Biochemist: Which surface of this bacterial anti-sigma factor antagonist does our nanobody cover?

The target: MDIQLRDANGATIVAVAGKLDALTAADYEKAMKALFADGKTRCVVDFSELTYISSAGLRVLLAAAKQNKAAGGRTVFAGVKGNVLSVIEMTGFTSILSLHDTVDAALGAM

The starting nanobody: EVQLVESGGGLVQAGGSLRLSCVASGIPFIRDLMAWYRQPPGNERDWVATIFTRSPYYADSVKGRFTVSRDNAKNTLYLQMNSLEPEDTATYYCWDADANIWGQGTLVTVSS

Here is the predicted structure of the unmutated complex.
Amino acid sequence: MDIQLRDANGATIVAVAGKLDALTAADYEKAMKALFADGKTRCVVDFSELTYISSAGLRVLLAAAKQNKAAGGRTVFAGVKGNVLSVIEMTGFTSILSLHDTVDAALGAM
Amino acid sequence: EVQLVESGGGLVQAGGSLRLSCVASGIPFIRDLMAWYRQPPGNERDWVATIFTRSPYYADSVKGRFTVSRDNAKNTLYLQMNSLEPEDTATYYCWDADANIWGQGTLVTVSS
């Protein structure tokens, strides 16, 4: 799993590539907590290169989004497709997460 | 073979309560992420509730009336349904996310 950060229009884009599972969940959680500690609370999580998410990955994804919301921030997701989209739909979490087709659409929703 | 079996459905009057059970059997079962769905007659299958480890999540239509819970010692997922309405009439299914398997369903009929 690879995480790359960039700034756009007062938001931080968190590009995640590979798999978000039991082996990589801690890395995602650590990266997001570091962003929040640095005051970067307007986050677009770009999953366009994410190919797989497990229940362990979903746990840290939801925990980080909840932590950010509690701090007055906002987390939105872009490029969710394939297995990752199917899992989010099947769990009913589409009602909890803000999903957008592209990073540009997600930025517009901030 | 891993199987999910729902039970506890039946006929109940509006305002009544039912408790559904979903028993998992077979190889060690992944218990982190499970859900209840329902399919009203002639309609698509709708999400009802999800339990993720110890945290429950509910569809707006059932929030405050339904409670999802689990008993790991019995490999059982529960759905406590209170203040039932005719709109709750459906076949109820449990689903395990990591194994991607469904039960065969249990019918709940709520009469007015």
């Amino acid at each position: 799993m690879d995480i790359q950060l960039r700034d756009a229009n007062g938001a931080t884009i968190v590009a995640v590539a590979g798999k978000l599972d039991a082996l990589t969940a801690a890395d995602y959680e650590k990266a997001m907590k570091a962003l929040f500690a640095d005051g970067k609370t307007r986050c677009v999580v770009d999953f366009s290169e994410l190919t797989y998410i497990s229940s362990a990955g979903l746990r840290v994804l939801l925990a980080a989004a909840k932590q950010n919301k509690a701090a007055g921030g906002r987390t939105v997701f872009a490029g969710v497709k394939g297995n990752v989209l199917s899992v989010i739909e099947m769990t009913g979490f589409t009602s909890i997460l803000s999903l957008h087709d592209t990073v540009d659409a997600a930025l517009g929703a901030m | 073979e891993v199987q999910l079996v729902e039970s506890g459905g039946g006929l109940v009057q509006a305002g009544g309560s039912l408790r559904l059970s979903c028993v998992a059997s077979g190889i060690p079962f992944i218990r982190d992420l499970m859900a209840w769905y329902r399919q009203p007659p002639g309609n698509e299958r709708d999400w009802v509730a999800t339990i993720f480890t110890r945290s429950p999540y509910y569809a707006d239509s059932v929030k405050g009336r339904f409670t999802v819970s689990r008993d790991n010692a019995k490999n059982t997922l529960y759905l406590q349904m209170n203040s039932l309405e005719p709109e709750d009439t459906a076949t109820y299914y449990c689903w395990d996310a990591d194994a991607n398997i469904w039960g065969q369903g249990t019918l709940v009929t709520v009469s007015s």

Structural biologist: A mostly helical patch, including target S55, R59, M90, T91 and F93. Structures and binding changes here are all computed, with nothing measured at the bench. Numbering is sequential along each chain, without an antibody scheme.

Biochemist: Take L to F at position 33, T to P at 50 and D to N at 98. Is that a predicted gain of binding?

Structural biologist: L33 touches target S55, T91 and F93; T50 and D98 hydrogen-bond to the target's T91 backbone and S55, respectively. No, a large loss is predicted, with no reliable pose. Proline cannot replace threonine's hydroxyl, but any of the mutations could be responsible.

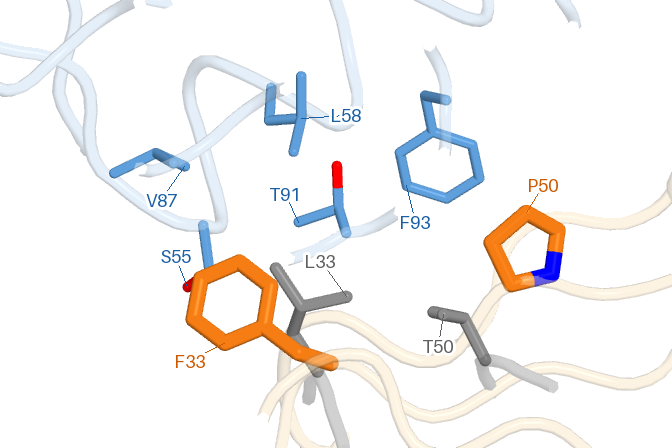
L to F at 33 and T to P at 50 near target T91 and F93, with old side chains gray, new ones orange and target residues blue. Each close-up shows one of several predicted models, with close polar atoms joined by dashes; some don't hold up in repeat predictions, and the text doesn't count them.

Biochemist: With D to L at 32, A to L at 97 and N to R at 100, would predicted binding stay the same?

Structural biologist: D32 forms a salt bridge with target R59; the others lack steady contacts. No, it increases, making this the incumbent. Both leucines meet target S55, L97 also reaches V87, and R100 hydrogen-bonds to the target's I53 backbone. Together, these probably outweigh the lost bridge.

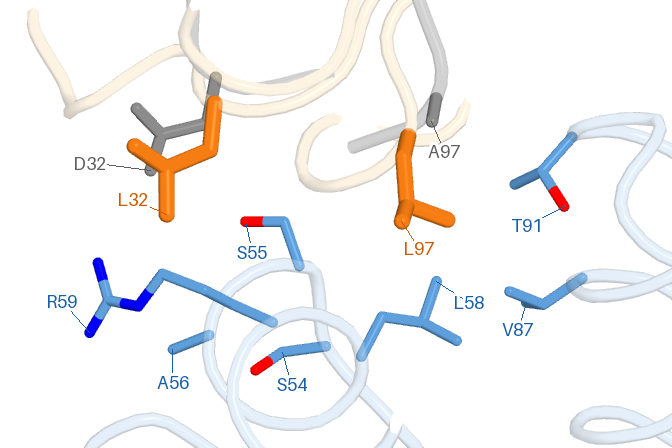
D to L at 32 and A to L at 97 near target S55, R59 and V87.

Biochemist: Is L to Y at position 33 a stronger or weaker candidate?

Structural biologist: L33 lies against target T91 and F93. Neither; it is predicted equivalent, so the incumbent stays. Tyrosine keeps only T91, and binder T50 loses its hydrogen bond, perhaps offset by new contacts elsewhere.

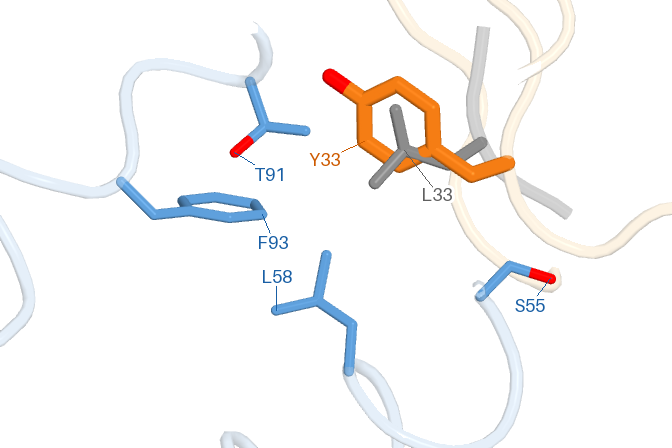
L to Y at 33 near target T91 and F93.

Biochemist: Should D to S at position 98 gain binding in the model?

Structural biologist: D98 hydrogen-bonds to target S55's side chain and backbone. No, predicted binding collapses, and the placement becomes uncertain. Serine is probably a poor substitute for a carboxylate that accepts both bonds.

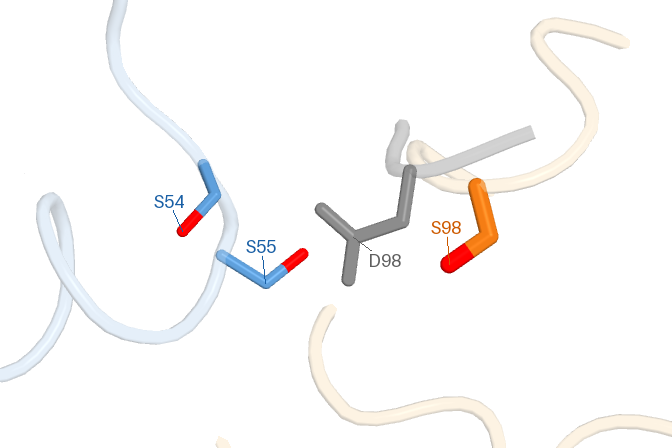
D to S at 98 beside target S54 and S55.

Biochemist: Would L to D at 32 with T to G at 53 leave predicted binding unchanged?

Structural biologist: L32 rests on target S55, and T53 grazes target R59. No, it rises, and this variant becomes the incumbent. D32 keeps S55 and restores the R59 salt bridge, a plausible reason, though glycine, still just grazing R59, may contribute.

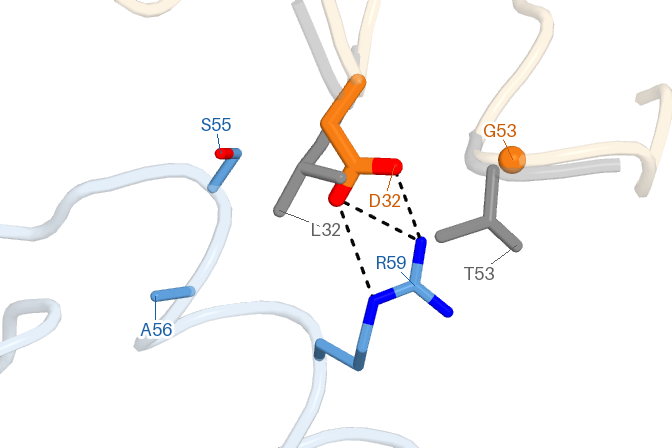
L to D at 32 and T to G at 53 near target S55 and R59.

Biochemist: D to K at 32 with D to G at 98: stronger or weaker?

Structural biologist: Those aspartates engage target R59 and S55. Much weaker, the model suggests. Neither replacement holds a steady contact. Lysine may repel R59, and glycine has no side chain to offer S55.

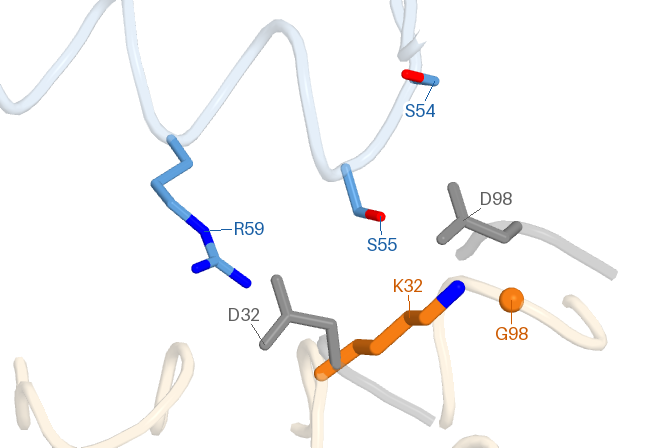
D to K at 32 and D to G at 98 near target S55 and R59.

Biochemist: Does F to G at position 29 count as a predicted gain?

Structural biologist: F29, in CDR1, has no steady target contact. No, computed binding is neutral, and phenylalanine stays. Glycine makes no lasting contact either.

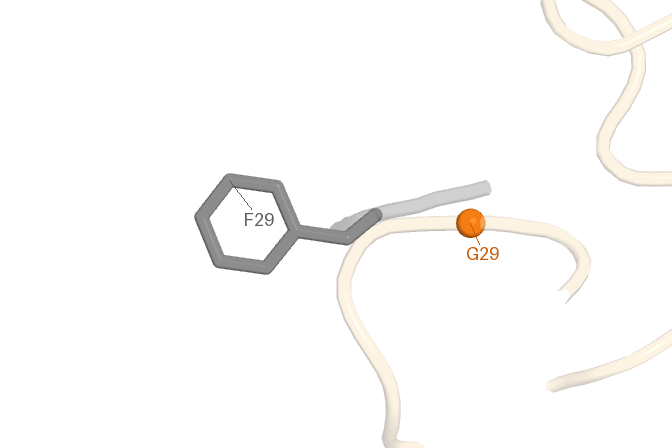
F to G at 29, with no target residue close enough to draw.

Biochemist: If F to I at position 52 were the only difference, would modelled binding hold?

Structural biologist: This CDR2 ring touches target S55, L58, R59, L62 and F93. No, it decreases. Isoleucine retains only L58 and R59, and binder L33 also loses target F93. Branching near the backbone may fit this spot poorly.

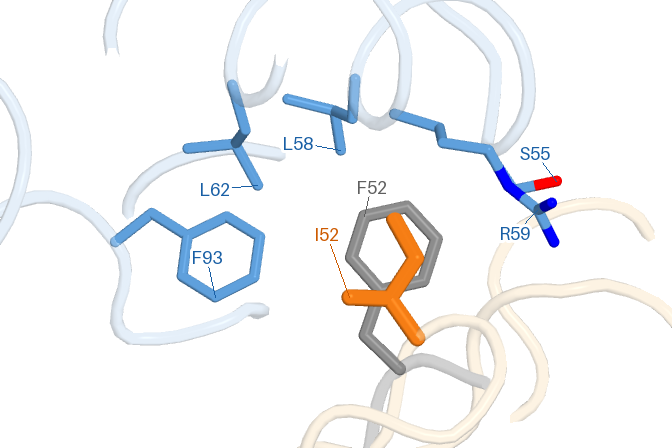
F to I at 52 among target L58, R59, L62 and F93.

Biochemist: How does D to S at 32, Y to F at 57 and D to P at 98 compare?

Structural biologist: The aspartates hold target R59 and S55; Y57 covers target F93 and I96. It is predicted far weaker, without a trustworthy pose. Losing D98 could suffice, so this says little about the other mutations.

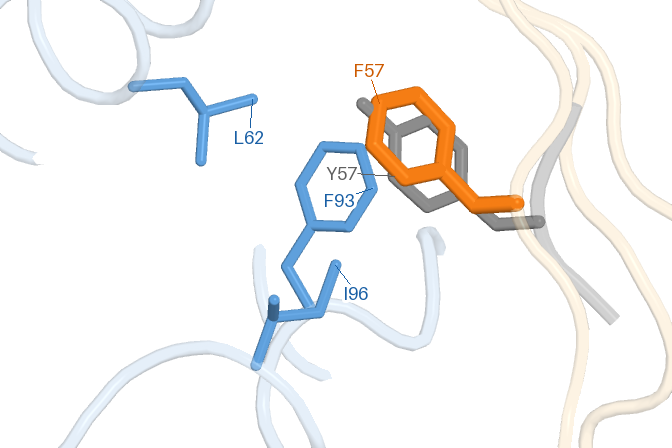
Y to F at 57 near target F93 and I96.

Biochemist: Is D to L at 32, F to L at 52 and P to T at 56 a predicted gain?

Structural biologist: D32 pairs with target R59, F52 spans the patch around target L58, and P56 has no steady partner. Yes, it gains in the model and becomes the incumbent. L32 contacts target S55, A56 and R59; L52 keeps R59 and F93; T56 stays unengaged. Packing along arginine's hydrocarbon stem may replace the bridge, but no mutation is isolated.

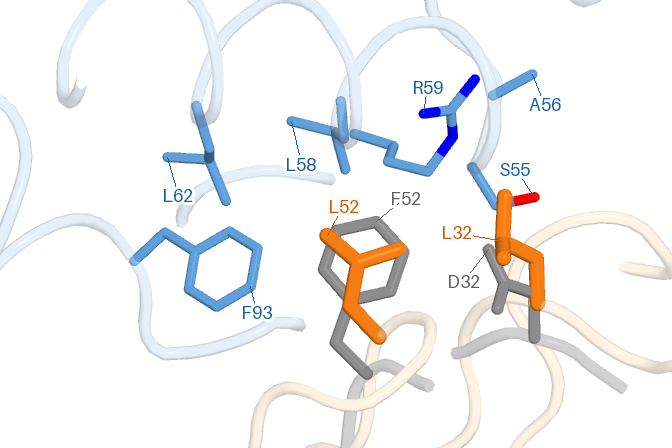
D to L at 32 and F to L at 52 near target A56, R59 and F93.

Biochemist: Would predicted binding stay level with L to I at 33, Y to R at 57 and D to G at 98?

Structural biologist: L33 and Y57 both touch target F93, while D98 holds target S55. No, it drops steeply, and no dependable pose emerges. Arginine may suit that nonpolar patch badly, but D98 is also gone.

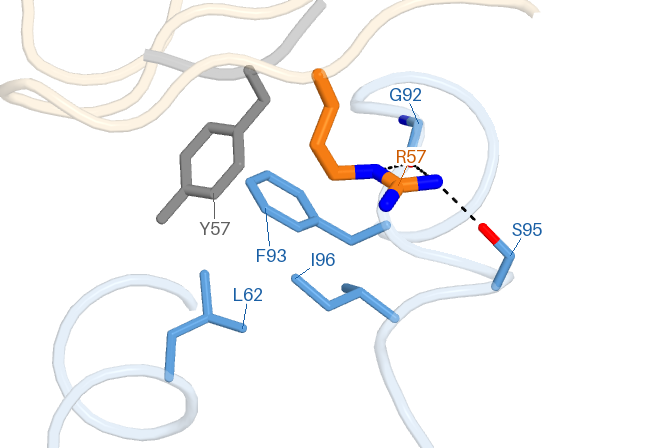
Y to R at 57 near target F93 and I96.

Biochemist: Stronger or weaker with L to K at 52 and L to V at 97?

Structural biologist: L52 meets target R59 and F93; L97, in CDR3, meets target S55 and V87. Far weaker by prediction, with the pose unresolved. Lysine may put positive charge beside R59, and valine may fall short of V87.

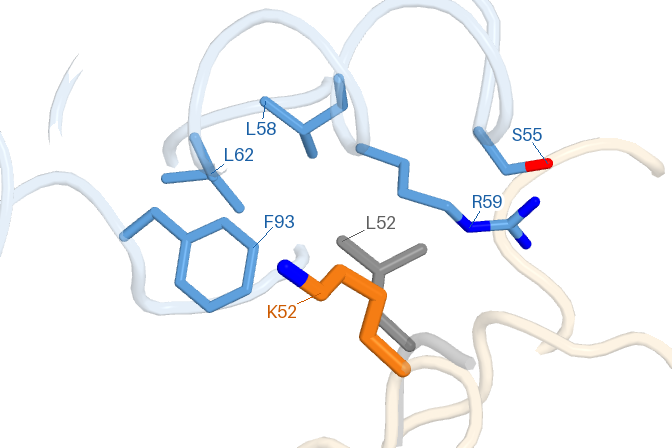
L to K at 52 near target R59 and F93.

Biochemist: On this incumbent, is F to G at position 29 a predicted gain?

Structural biologist: F29 still has no steady partner. Yes, a gain is predicted, and glycine is carried forward. It has no partner either, so contacts explain neither the gain nor the earlier neutral result.

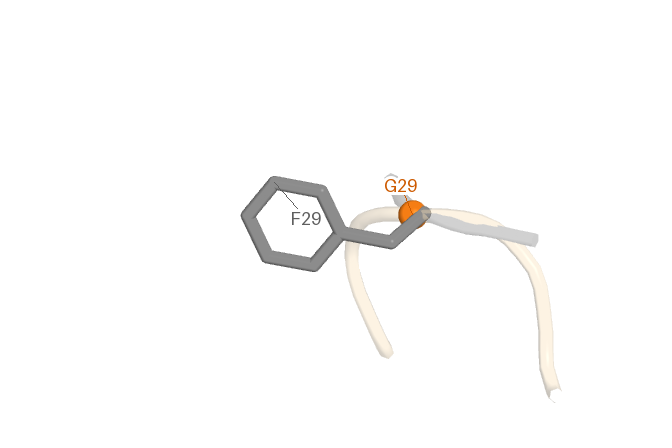
F to G at 29, with no target residue near enough to show.

Biochemist: Would L to N at 32, L to M at 33 and D to T at 98 preserve modelled binding?

Structural biologist: The leucines cover target S55, A56, R59, T91 and F93; D98 bonds to S55. No, it falls sharply. N32 only brushes S55, M33 shifts onto it, T98 disengages, and binder L97 leaves target V87. Hydrogen bonding and packing both seem to suffer.

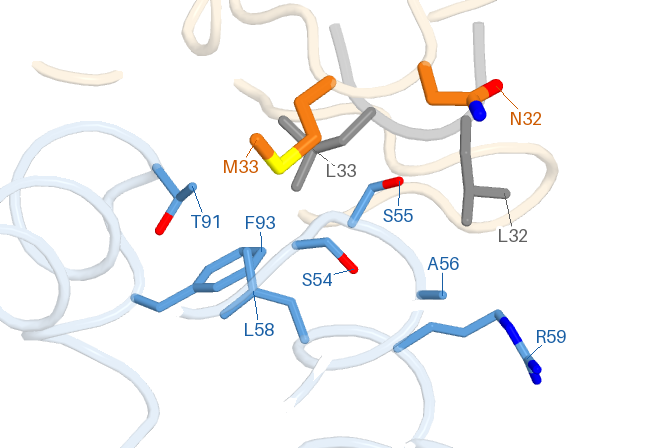
L to N at 32 and L to M at 33 near target S55, R59 and F93.

Biochemist: Is T to L at 50 with L to Y at 52 stronger or weaker?

Structural biologist: T50 bonds to the target's T91 backbone; L52 now touches target L58, R59 and F93. The prediction is much weaker. Tyrosine adds hydrogen bonds to the target's S55 and R59 backbone, but binder L50 and W47 both lack the bonds to T91. The extra bulk may displace that edge.

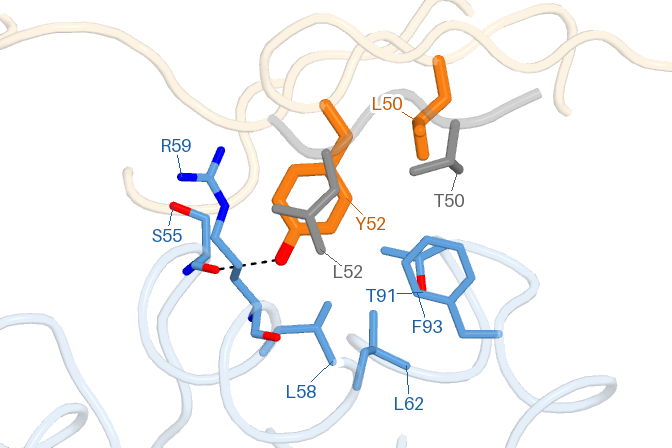
T to L at 50 and L to Y at 52 near target R59, T91 and F93.

Biochemist: Should D to E at position 98 be a predicted gain?

Structural biologist: D98 bonds to both side chain and backbone of target S55. No, the predicted loss is large. Glutamate keeps only the side-chain bond, and binder L32, L33 and W95 each lose a contact. With charge unchanged, the extra length is the likely problem.

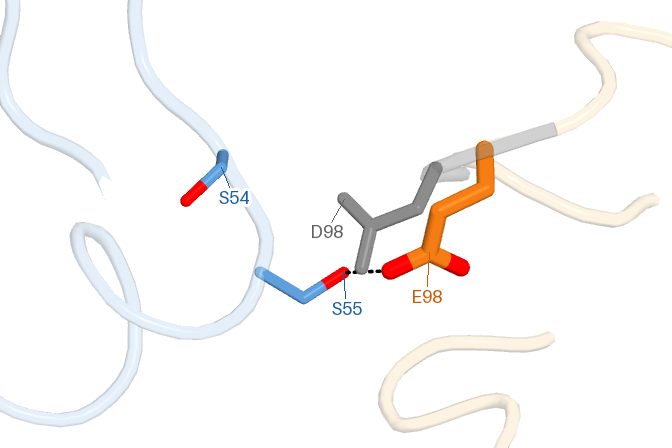
D to E at 98 beside target S54 and S55.

Biochemist: Which design comes out best?

Structural biologist: The one with G29, L32, L52, G53, T56, L97 and R100. It has a confidently modelled interface and is predicted to bind far better than the start.

Its sequence: EVQLVESGGGLVQAGGSLRLSCVASGIPGIRLLMAWYRQPPGNERDWVATILGRSTYYADSVKGRFTVSRDNAKNTLYLQMNSLEPEDTATYYCWDLDARIWGQGTLVTVSS

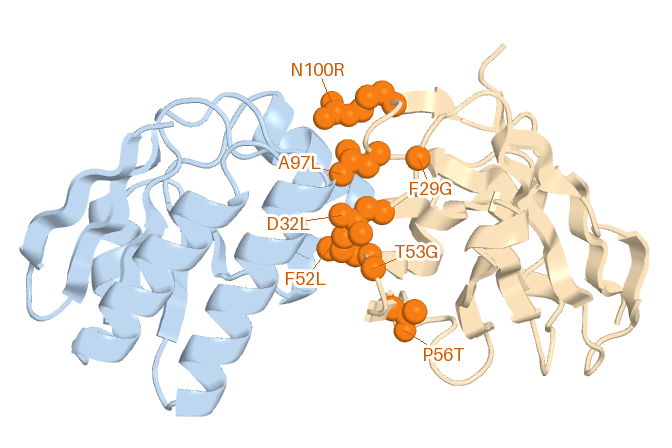
The whole final complex, target pale blue and binder pale orange, with side chains differing from the start as orange spheres.

Biochemist: So what does this target want?

Structural biologist: The predictions favor aspartate at binder position 98, facing target S55: every variant replacing it fares far worse, even with glutamate. They favor leucine or aspartate at 32, leucine or phenylalanine over isoleucine at 52, and leucine at 97 alongside arginine at 100.

The best model also keeps binder Y37, W47 and T50 hydrogen-bonded to the target backbone at M90 and T91, W95 and W102 against target M90, and L33 and Y57 against target F93. Avoid lysine near target R59 and replacing binder T50, though both warnings come from combined mutations.